The target is transaldolase from Thermotogales.

Target sequence: MILIDSLRVEAVELLKKNPFIDGLTTNPTIIKRDRPGWRFGDVVDFLKELRGRHFVQISLKRYDWVEKLEELGDDRYNREKFVIKIPWDTLRVGEIVKILKELGFRTCATAVYTISQYMGAVGYKIDYTAVYFDRMRRSGMDALSFIHDILKLQNIHDGPKILVASLKRYEDVDSVLKAGVDSITLPLDLFSKYFEVHFPMNDLERFEEDYG

Starting binder sequence: SLEEYKEELEKIDIDKKSERRKFFKVLAKIAKAINKAIDEGEDEEKIKELKEFLEEQLRKLAEAD

Co-folded model of the target and the binder:
Amino acid sequence: MILIDSLRVEAVELLKKNPFIDGLTTNPTIIKRDRPGWRFGDVVDFLKELRGRHFVQISLKRYDWVEKLEELGDDRYNREKFVIKIPWDTLRVGEIVKILKELGFRTCATAVYTISQYMGAVGYKIDYTAVYFDRMRRSGMDALSFIHDILKLQNIHDGPKILVASLKRYEDVDSVLKAGVDSITLPLDLFSKYFEVHFPMNDLERFEEDYG
Amino acid sequence: SLEEYKEELEKIDIDKKSERRKFFKVLAKIAKAINKAIDEGEDEEKIKELKEFLEEQLRKLAEAD
Repeated sequence: MILIDSLRVEAVELLKKNPFIDGLTTNPTIIKRDRPGWRFGDVVDFLKELRGRHFVQISLKRYDWVEKLEELGDDRYNREKFVIKIPWDTLRVGEIVKILKELGFRTCATAVYTISQYMGAVGYKIDYTAVYFDRMRRSGMDALSFIHDILKLQNIHDGPKILVASLKRYEDVDSVLKAGVDSITLPLDLFSKYFEVHFPMNDLERFEEDYG
Repeated sequence: SLEEYKEELEKIDIDKKSERRKFFKVLAKIAKAINKAIDEGEDEEKIKELKEFLEEQLRKLAEAD
């Protein structure tokens, strides 16, 4: 999948106009930045009206997601639009994972930095893991090497699909895609720059000129 | 109330998969009451009691097989 890591109006318009964009990803930081004052329920109600598959994060300390996800769980179409991101602490999330699966939601282990977290997600049969590429690198880790390691574990165990977030540079987007990850999510500014066609020779313009 | 929630939950056989959705619907009512109590600035001890009860019921649902 190709997703946008934003709730801004521009990201919504890109999603509406461009069928190759699979959906939006969110977290509490994105909500605070792009839709200040919105709560979990407001985000779900908004994204429910959009096409695509959207990633939304629950709180482990607030239960506002319980009511909202119960409302969605009655409708397979709305339920299938959402992947539920869980702040991943392998030894503490088991109850939440069982409940989300009983409700029929797809799951994502978010903020995965370690092999042990990935293997916990394998054990729980989680659908996706979210890796924060630039955050991992800024912590002194080799993010691309980690992605190669968990891709190998994914193949061995039929494990969670890999979603890469926290991408800041063109080269990193290409590197991650070449590694064979299932999904990327891009910040809005990088998304536009990455997909914008730049031809110094203007071949597309020449083709249109040749048509007359 | 907490007593009403207990009564509703007692009528549900959590070991039957077909009834676990009914169980979760009661938990959603409790979650709604907790969120309303927080928004209205109700007593912290009452909110804590409701949260602890909800967490206990979530464990029961998660352990059911």

All the structures and binding outcomes described here come from computation, and none has been measured.

The first design changes lysine 48 to glutamate and leucine 61 to phenylalanine, both in the binder's third helix, and is predicted to bind far better than the start. Position 48 has no lasting contact with the target in either form. Leu61 only grazes the target's Ile99, whereas Phe61 rests against both Ile99 and Glu102, suggesting that the broad ring covers surface that leucine cannot reach. Elsewhere, the binder's Arg20 and Lys25 gain salt bridges to the target's Glu102 and Glu70, and its Ala62 meets the target's Ile99 while losing a backbone hydrogen bond to Lys98. The contacts point toward the ring, but the replacements are not separated here. Both are kept, and this becomes the working design.

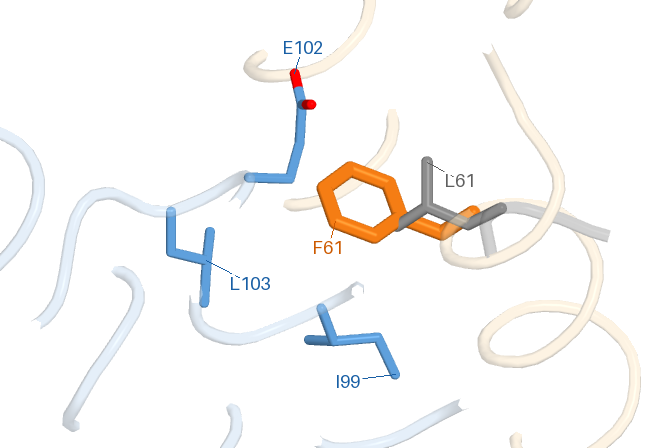
Leucine 61 to phenylalanine, with the old side chain in gray, the new one in orange, and the target's Ile99, Glu102 and Leu103 in blue. In every panel, a dashed line is a polar contact in that particular model; some don't hold up in repeat predictions, and the text doesn't count them.

Changing arginine 59 to histidine, also in the third helix, is predicted to be tolerated, with little change either way. Arg59 lies against the target's Glu95 and forms a salt bridge with it. Histidine stays against the same glutamate and offers a hydrogen bond instead, so a full positive charge appears unnecessary here. The working design keeps arginine.

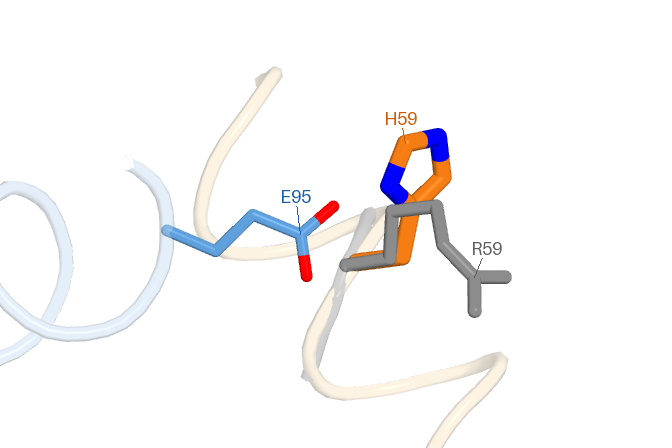
Arginine 59 to histidine, beside the target's Glu95.

Lysine 32 to arginine in the second helix, together with alanine 62 to glutamate in the third, gives a much poorer predicted binder. In the working design, Lys32 forms a salt bridge with the target's Glu67, and Ala62 sits against the target's Glu95 and Ile99. The variant cannot be placed reliably on the target, so its contacts are unknown. Arginine preserves the charge at 32, while glutamate would bring bulk and a negative charge next to Glu95. That makes position 62 the likelier cause, though neither replacement is isolated. Both are dropped.

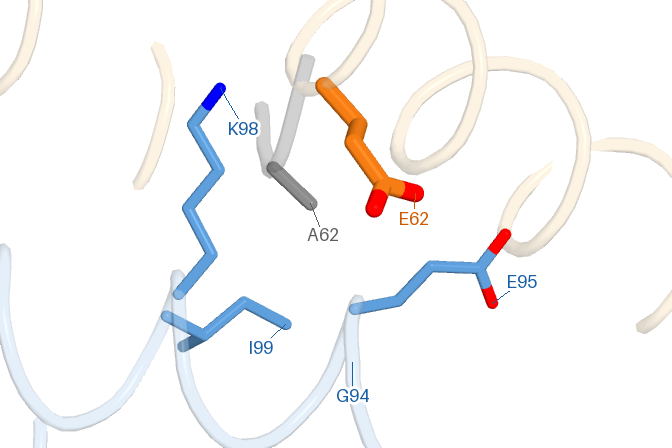
Alanine 62 to glutamate, with the target's Gly94, Glu95, Lys98 and Ile99.

On its own, alanine 28 to lysine is predicted to be severely damaging. Ala28, in the second helix, lies against the target's Glu67 and Glu70. A positive charge might seem to suit those neighbors, yet no dependable complex emerges. The binder's helix probably approaches so closely here that a long side chain has no room, whatever its charge. Alanine stays.

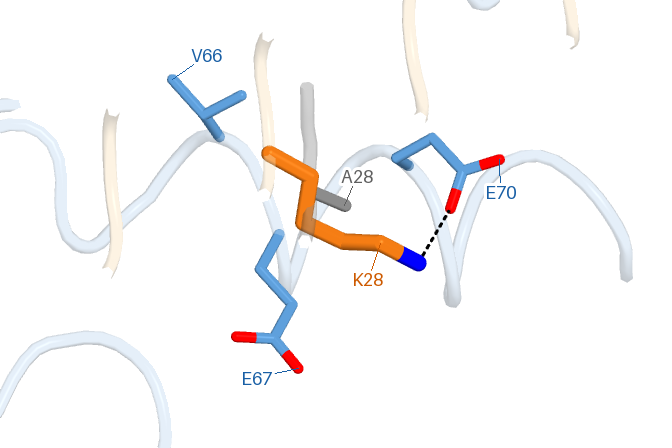
Alanine 28 to lysine, with the target's Val66, Glu67 and Glu70.

With asparagine 35 changed to lysine, farther along the second helix, predicted binding is about the same. Asn35 rests against the target's Asp64, while Lys35 gives up that contact and brings its charge near the target's similarly charged Arg39. The binder's Ala62 gains contact with the target's Lys98, and its Arg21 no longer lies as snugly against the target's Asp74. The site seems able to accommodate a long side chain, but lysine brings no net benefit and is not kept.

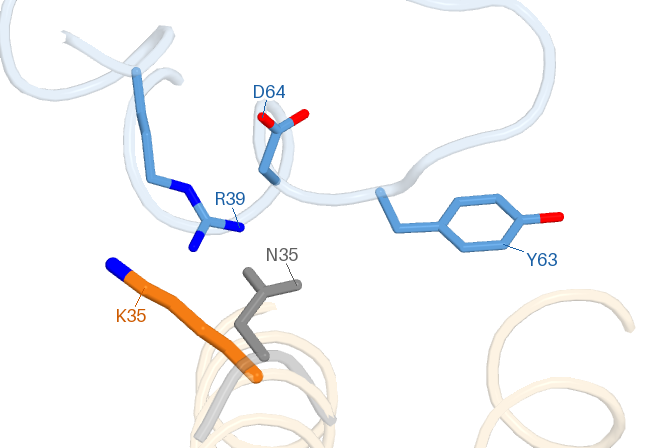
Asparagine 35 to lysine, near the target's Arg39, Tyr63 and Asp64.

A design with phenylalanine 61 changed to histidine is predicted to bind far worse. Phe61 covers the target's Ile99 and Glu102, and with histidine the binder has no trustworthy position on the target. Histidine is also a flat ring, but it is smaller and more polar. This single replacement shows that the position matters, and suggests that it needs a broad nonpolar face. Phenylalanine remains.

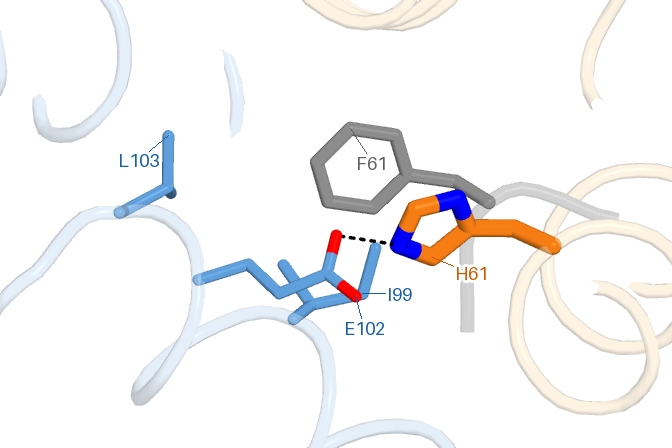
Phenylalanine 61 to histidine, with the target's Ile99, Glu102 and Leu103.

Aspartate 15 to serine leaves the prediction essentially unchanged. This residue is in the loop before the binder's second helix, and neither side chain makes a persistent contact with the target. Removing a charge here appears harmless, and the working design stays as it is.

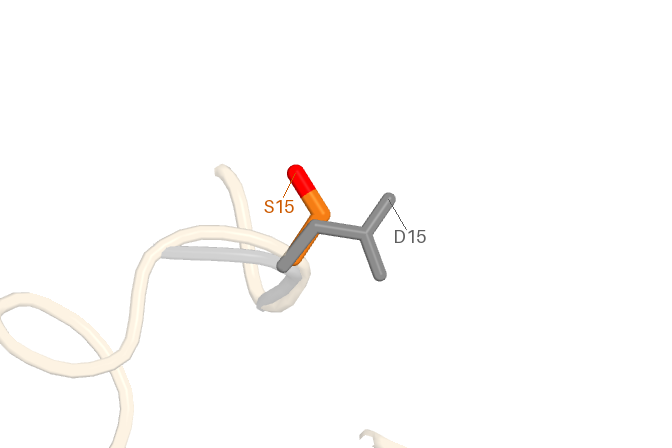
Aspartate 15 to serine, with no target residue close enough to be drawn.

The next design combines glutamate 19 to lysine, in the second helix, with phenylalanine 61 to leucine, and is a far poorer predicted binder. Glu19 has no regular partner on the target, whereas Phe61 lies on the target's Ile99 and Glu102. The variant's binding arrangement is too uncertain to read. Returning to leucine, which only grazed Ile99 in the starting design, plausibly gives up the surface covered by the ring, although the charge reversal at 19 may contribute. Neither is carried forward.

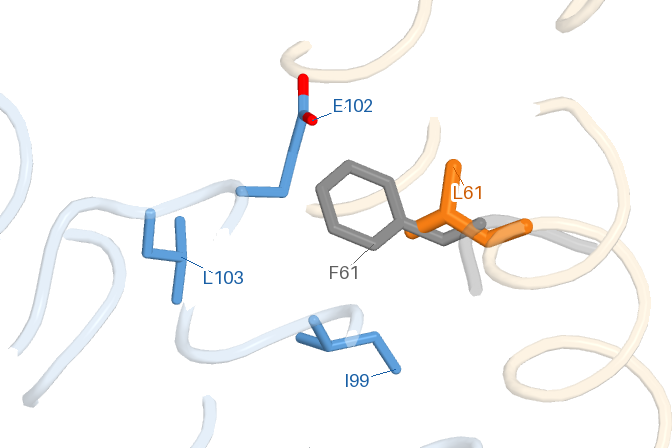
Phenylalanine 61 to leucine, with the target's Ile99, Glu102 and Leu103.

Leucine 27 to isoleucine and asparagine 35 to threonine, both in the second helix, are predicted to be highly damaging together. Leu27 makes only glancing contact with the target's Val66, and Asn35 lies against the target's Asp64. No reliable complex is obtained, and these modest contacts do not explain so large a loss. Both new side chains branch close to the backbone, which can make a helix less stable, but that is only a possible reason. The pair is discarded.

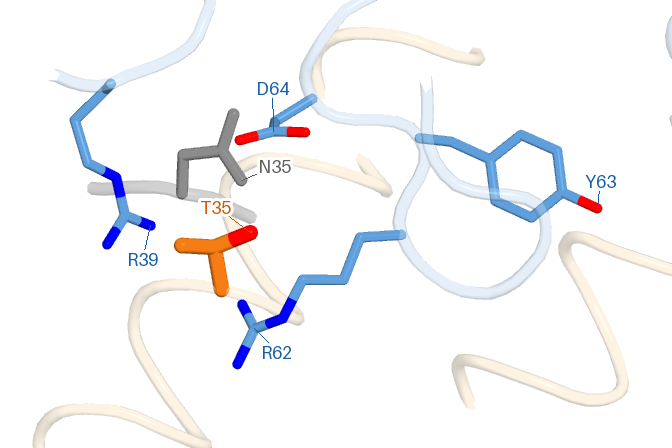
Asparagine 35 to threonine, with the target's Arg39, Arg62, Tyr63 and Asp64.

Leucine 2 to isoleucine in the first helix, paired with glutamine 57 to asparagine in the third, is predicted to be tolerated, without a gain. Neither position engages the target consistently, before or after. These conservative replacements seem to leave the binding face alone, and they are not adopted.

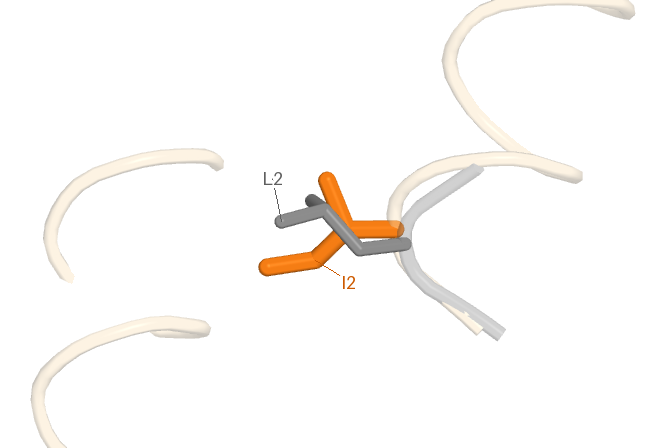
Leucine 2 to isoleucine, with no target residue near enough to show.

Changing only alanine 62 to lysine yields a much poorer predicted binder. Ala62 fits against the target's Glu95 and Ile99. Lys62 keeps Glu95, reaches the target's Gly94 and makes a backbone hydrogen bond to its Lys98, but leaves Ile99.

The effects spread to the second helix. The binder's Phe24 comes away from the target's Val66 and Glu70 and meets Glu102, and its Arg20 ends up near the like charge of the target's Lys98. The binder's Arg21 loses close contact with the target's Asp74 and gains a salt bridge to Glu70. The larger side chain apparently shifts the binder out of its fit, at a cost that the new polar contacts do not repay. This agrees with the earlier loss involving glutamate at 62, and alanine is retained.

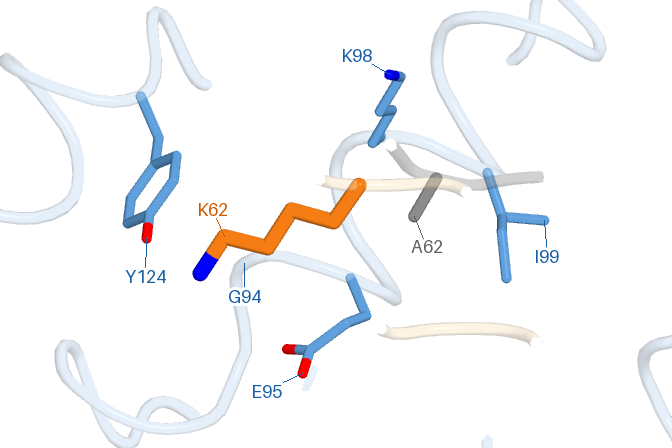
Alanine 62 to lysine, with the target's Gly94, Glu95, Lys98, Ile99 and Tyr124.

When lysine 32 to tryptophan is combined with phenylalanine 61 to threonine, the design is predicted to bind far worse. Tryptophan cannot form the salt bridge that Lys32 makes with the target's Glu67, and threonine is too small to span the target's Ile99 and Glu102 as Phe61 does. The variant finds no convincing placement. Either replacement could be responsible, and both are left behind.

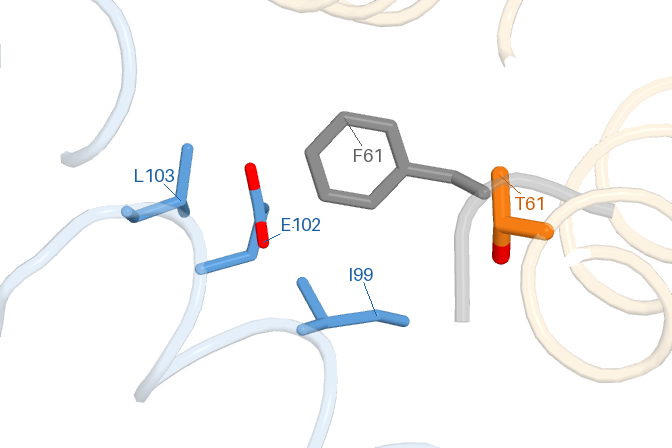
Phenylalanine 61 to threonine, with the variant laid onto the earlier design's pose beside the target's Ile99, Glu102 and Leu103.

Asparagine 35 to glutamine is predicted to be advantageous. Asn35 rests against the target's Asp64, while the longer Gln35 lightly brushes both Asp64 and the target's Arg39. The binder's Ala62 also gains contact with the target's Lys98, but it did so with Lys35, which brought no improvement. A neutral amide may suit a spot between opposite charges better than lysine does, though such light contacts do not fully explain the gain. Gln35 enters the working design.

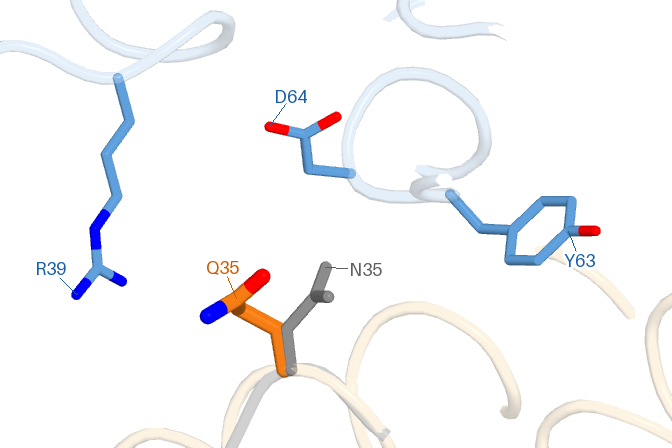
Asparagine 35 to glutamine, near the target's Arg39, Tyr63 and Asp64.

Arginine 21 to leucine and leucine 27 to arginine, both in the second helix, make a far poorer predicted binder. Arg21 forms a salt bridge with Asp74 in a target loop, which leucine cannot reproduce. Leu27 just reaches the target's Val66, so arginine there might put a charge in nonpolar surroundings. With no dependable model of the complex, the two possible costs cannot be separated. Neither replacement is kept.

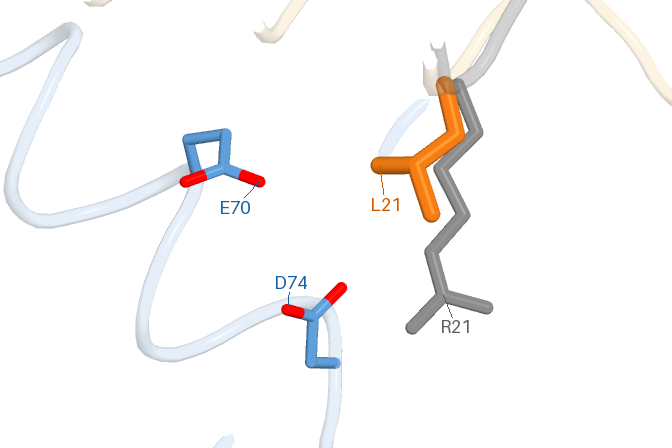
Arginine 21 to leucine, with the variant overlaid on the earlier design's pose near the target's Glu70 and Asp74.

Aspartate 39 to asparagine in the second helix, along with leucine 58 to glutamate in the third, is predicted to be very damaging. The binder's Asp39 forms a salt bridge with the target's Arg39, and its Leu58 nestles among the target's Tyr63, Val66 and Ile99. The variant's position on the target is unresolved. Burying a carboxylate among those largely nonpolar residues is probably the greater cost, but the charge needed for the salt bridge is removed too. The working design is unchanged.

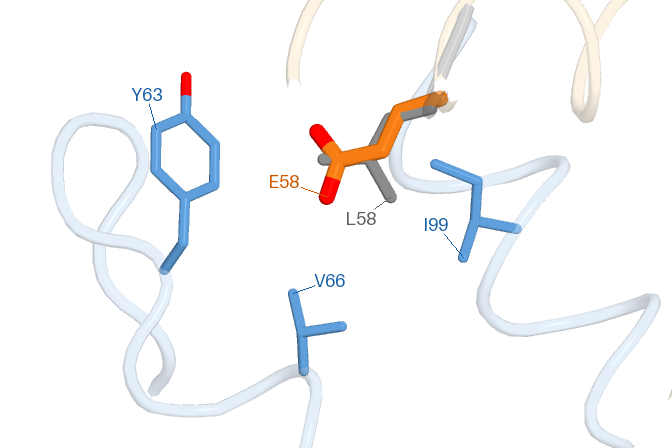
Leucine 58 to glutamate, with the variant set on the earlier design's pose beside the target's Tyr63, Val66 and Ile99.

A design carrying leucine 27 to asparagine and arginine 59 to leucine is predicted to bind much worse. Leu27 skims the target's Val66 and Arg59 pairs with the target's Glu95, while the variant yields no credible complex. Unlike the tolerated histidine, leucine at 59 cannot hydrogen-bond to Glu95. Every replacement at 27 has also accompanied a large predicted loss, hinting that Leu27 supports the binder's fold, but none was made alone. Both replacements are set aside.

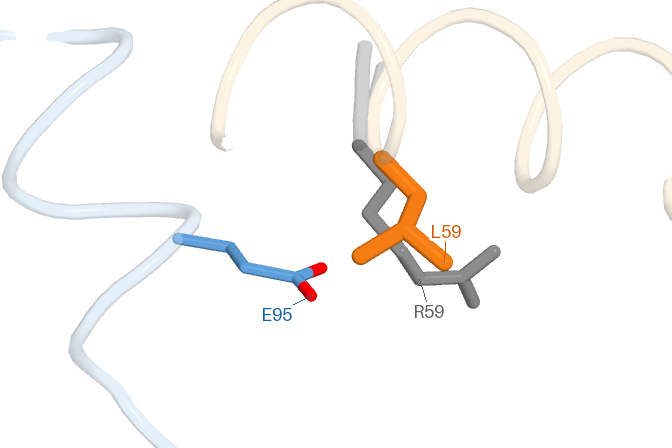
Arginine 59 to leucine, with the variant superimposed on the earlier design's pose next to the target's Glu95.

Aspartate 15 to serine, this time with glutamate 63 to asparagine near the end of the third helix, gives a better predicted binder. Position 15 still makes no lasting contact. The binder's Glu63 sits close to the like charge of the target's Glu95, whereas Asn63 hydrogen-bonds to both Glu95 and the target's Lys98. Its amide can donate to the first and accept from the second. The binder's Arg59 loses its salt bridge to Glu95, though it still lies against it, and Ala62 loses contact with Lys98. Since Ser15 alone made little difference earlier, the gain most likely comes from exchanging repulsion for hydrogen bonds at 63. Both replacements are kept.

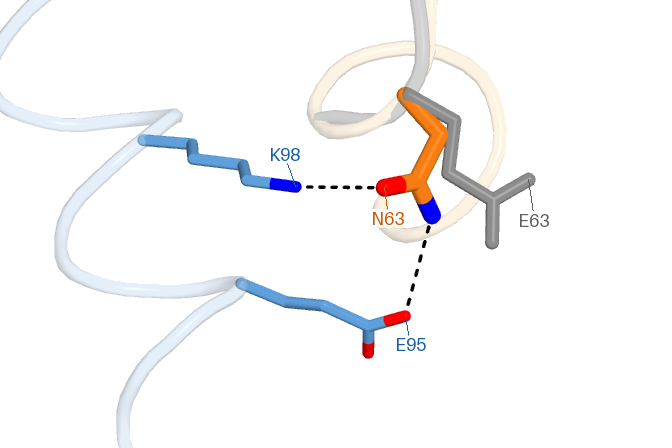
Glutamate 63 to asparagine, with the target's Glu95 and Lys98.

This is the best design overall, carrying Ser15, Gln35, Glu48, Phe61 and Asn63. It is predicted to bind far better than the start, and its interface is modelled with confidence.

Final binder sequence: SLEEYKEELEKIDISKKSERRKFFKVLAKIAKAIQKAIDEGEDEEKIEELKEFLEEQLRKFANAD

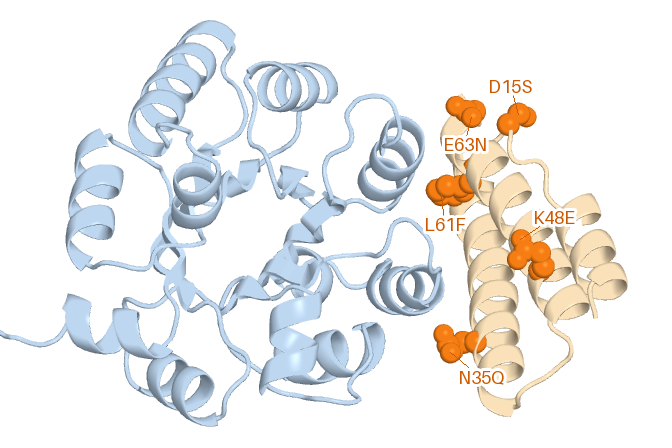
The whole final complex, with the target in pale blue, the binder in pale orange, and the side chains that differ from the start as orange spheres.

The predictions favor a binder whose second and third helices cover the target's Tyr63, Val66, Ile99 and Leu103 with nonpolar side chains. The binder's Phe24, Ala31, Leu54, Leu58 and Phe61 do this, although among them only position 61 was varied alone, and there phenylalanine is preferred. Binder positions 28 and 62 appear to need small residues such as alanine, since lysine is predicted to be very damaging at either, despite the acidic neighbors.

Around that center, the favored design matches the target's charges. The binder's Arg20, Arg21, Lys25 and Lys32 pair with the target's Glu102, Asp74, Glu70 and Glu67, respectively, and its Asp39 pairs with the target's Arg39. Its Glu55 hydrogen-bonds to the target's Tyr63. These pairings are modelled but not individually tested. Where the target presents opposite charges together, neutral amides fare best among the residues tried: Gln35 by the target's Arg39 and Asp64, and Asn63 by its Glu95 and Lys98. Binder position 59 accepts arginine or histidine.

The predictions argue against long side chains at binder positions 28 and 62, a smaller or more polar residue at 61, and an acid facing the target's Glu95. More tentatively, they favor keeping Leu27 and keeping charge away from position 58.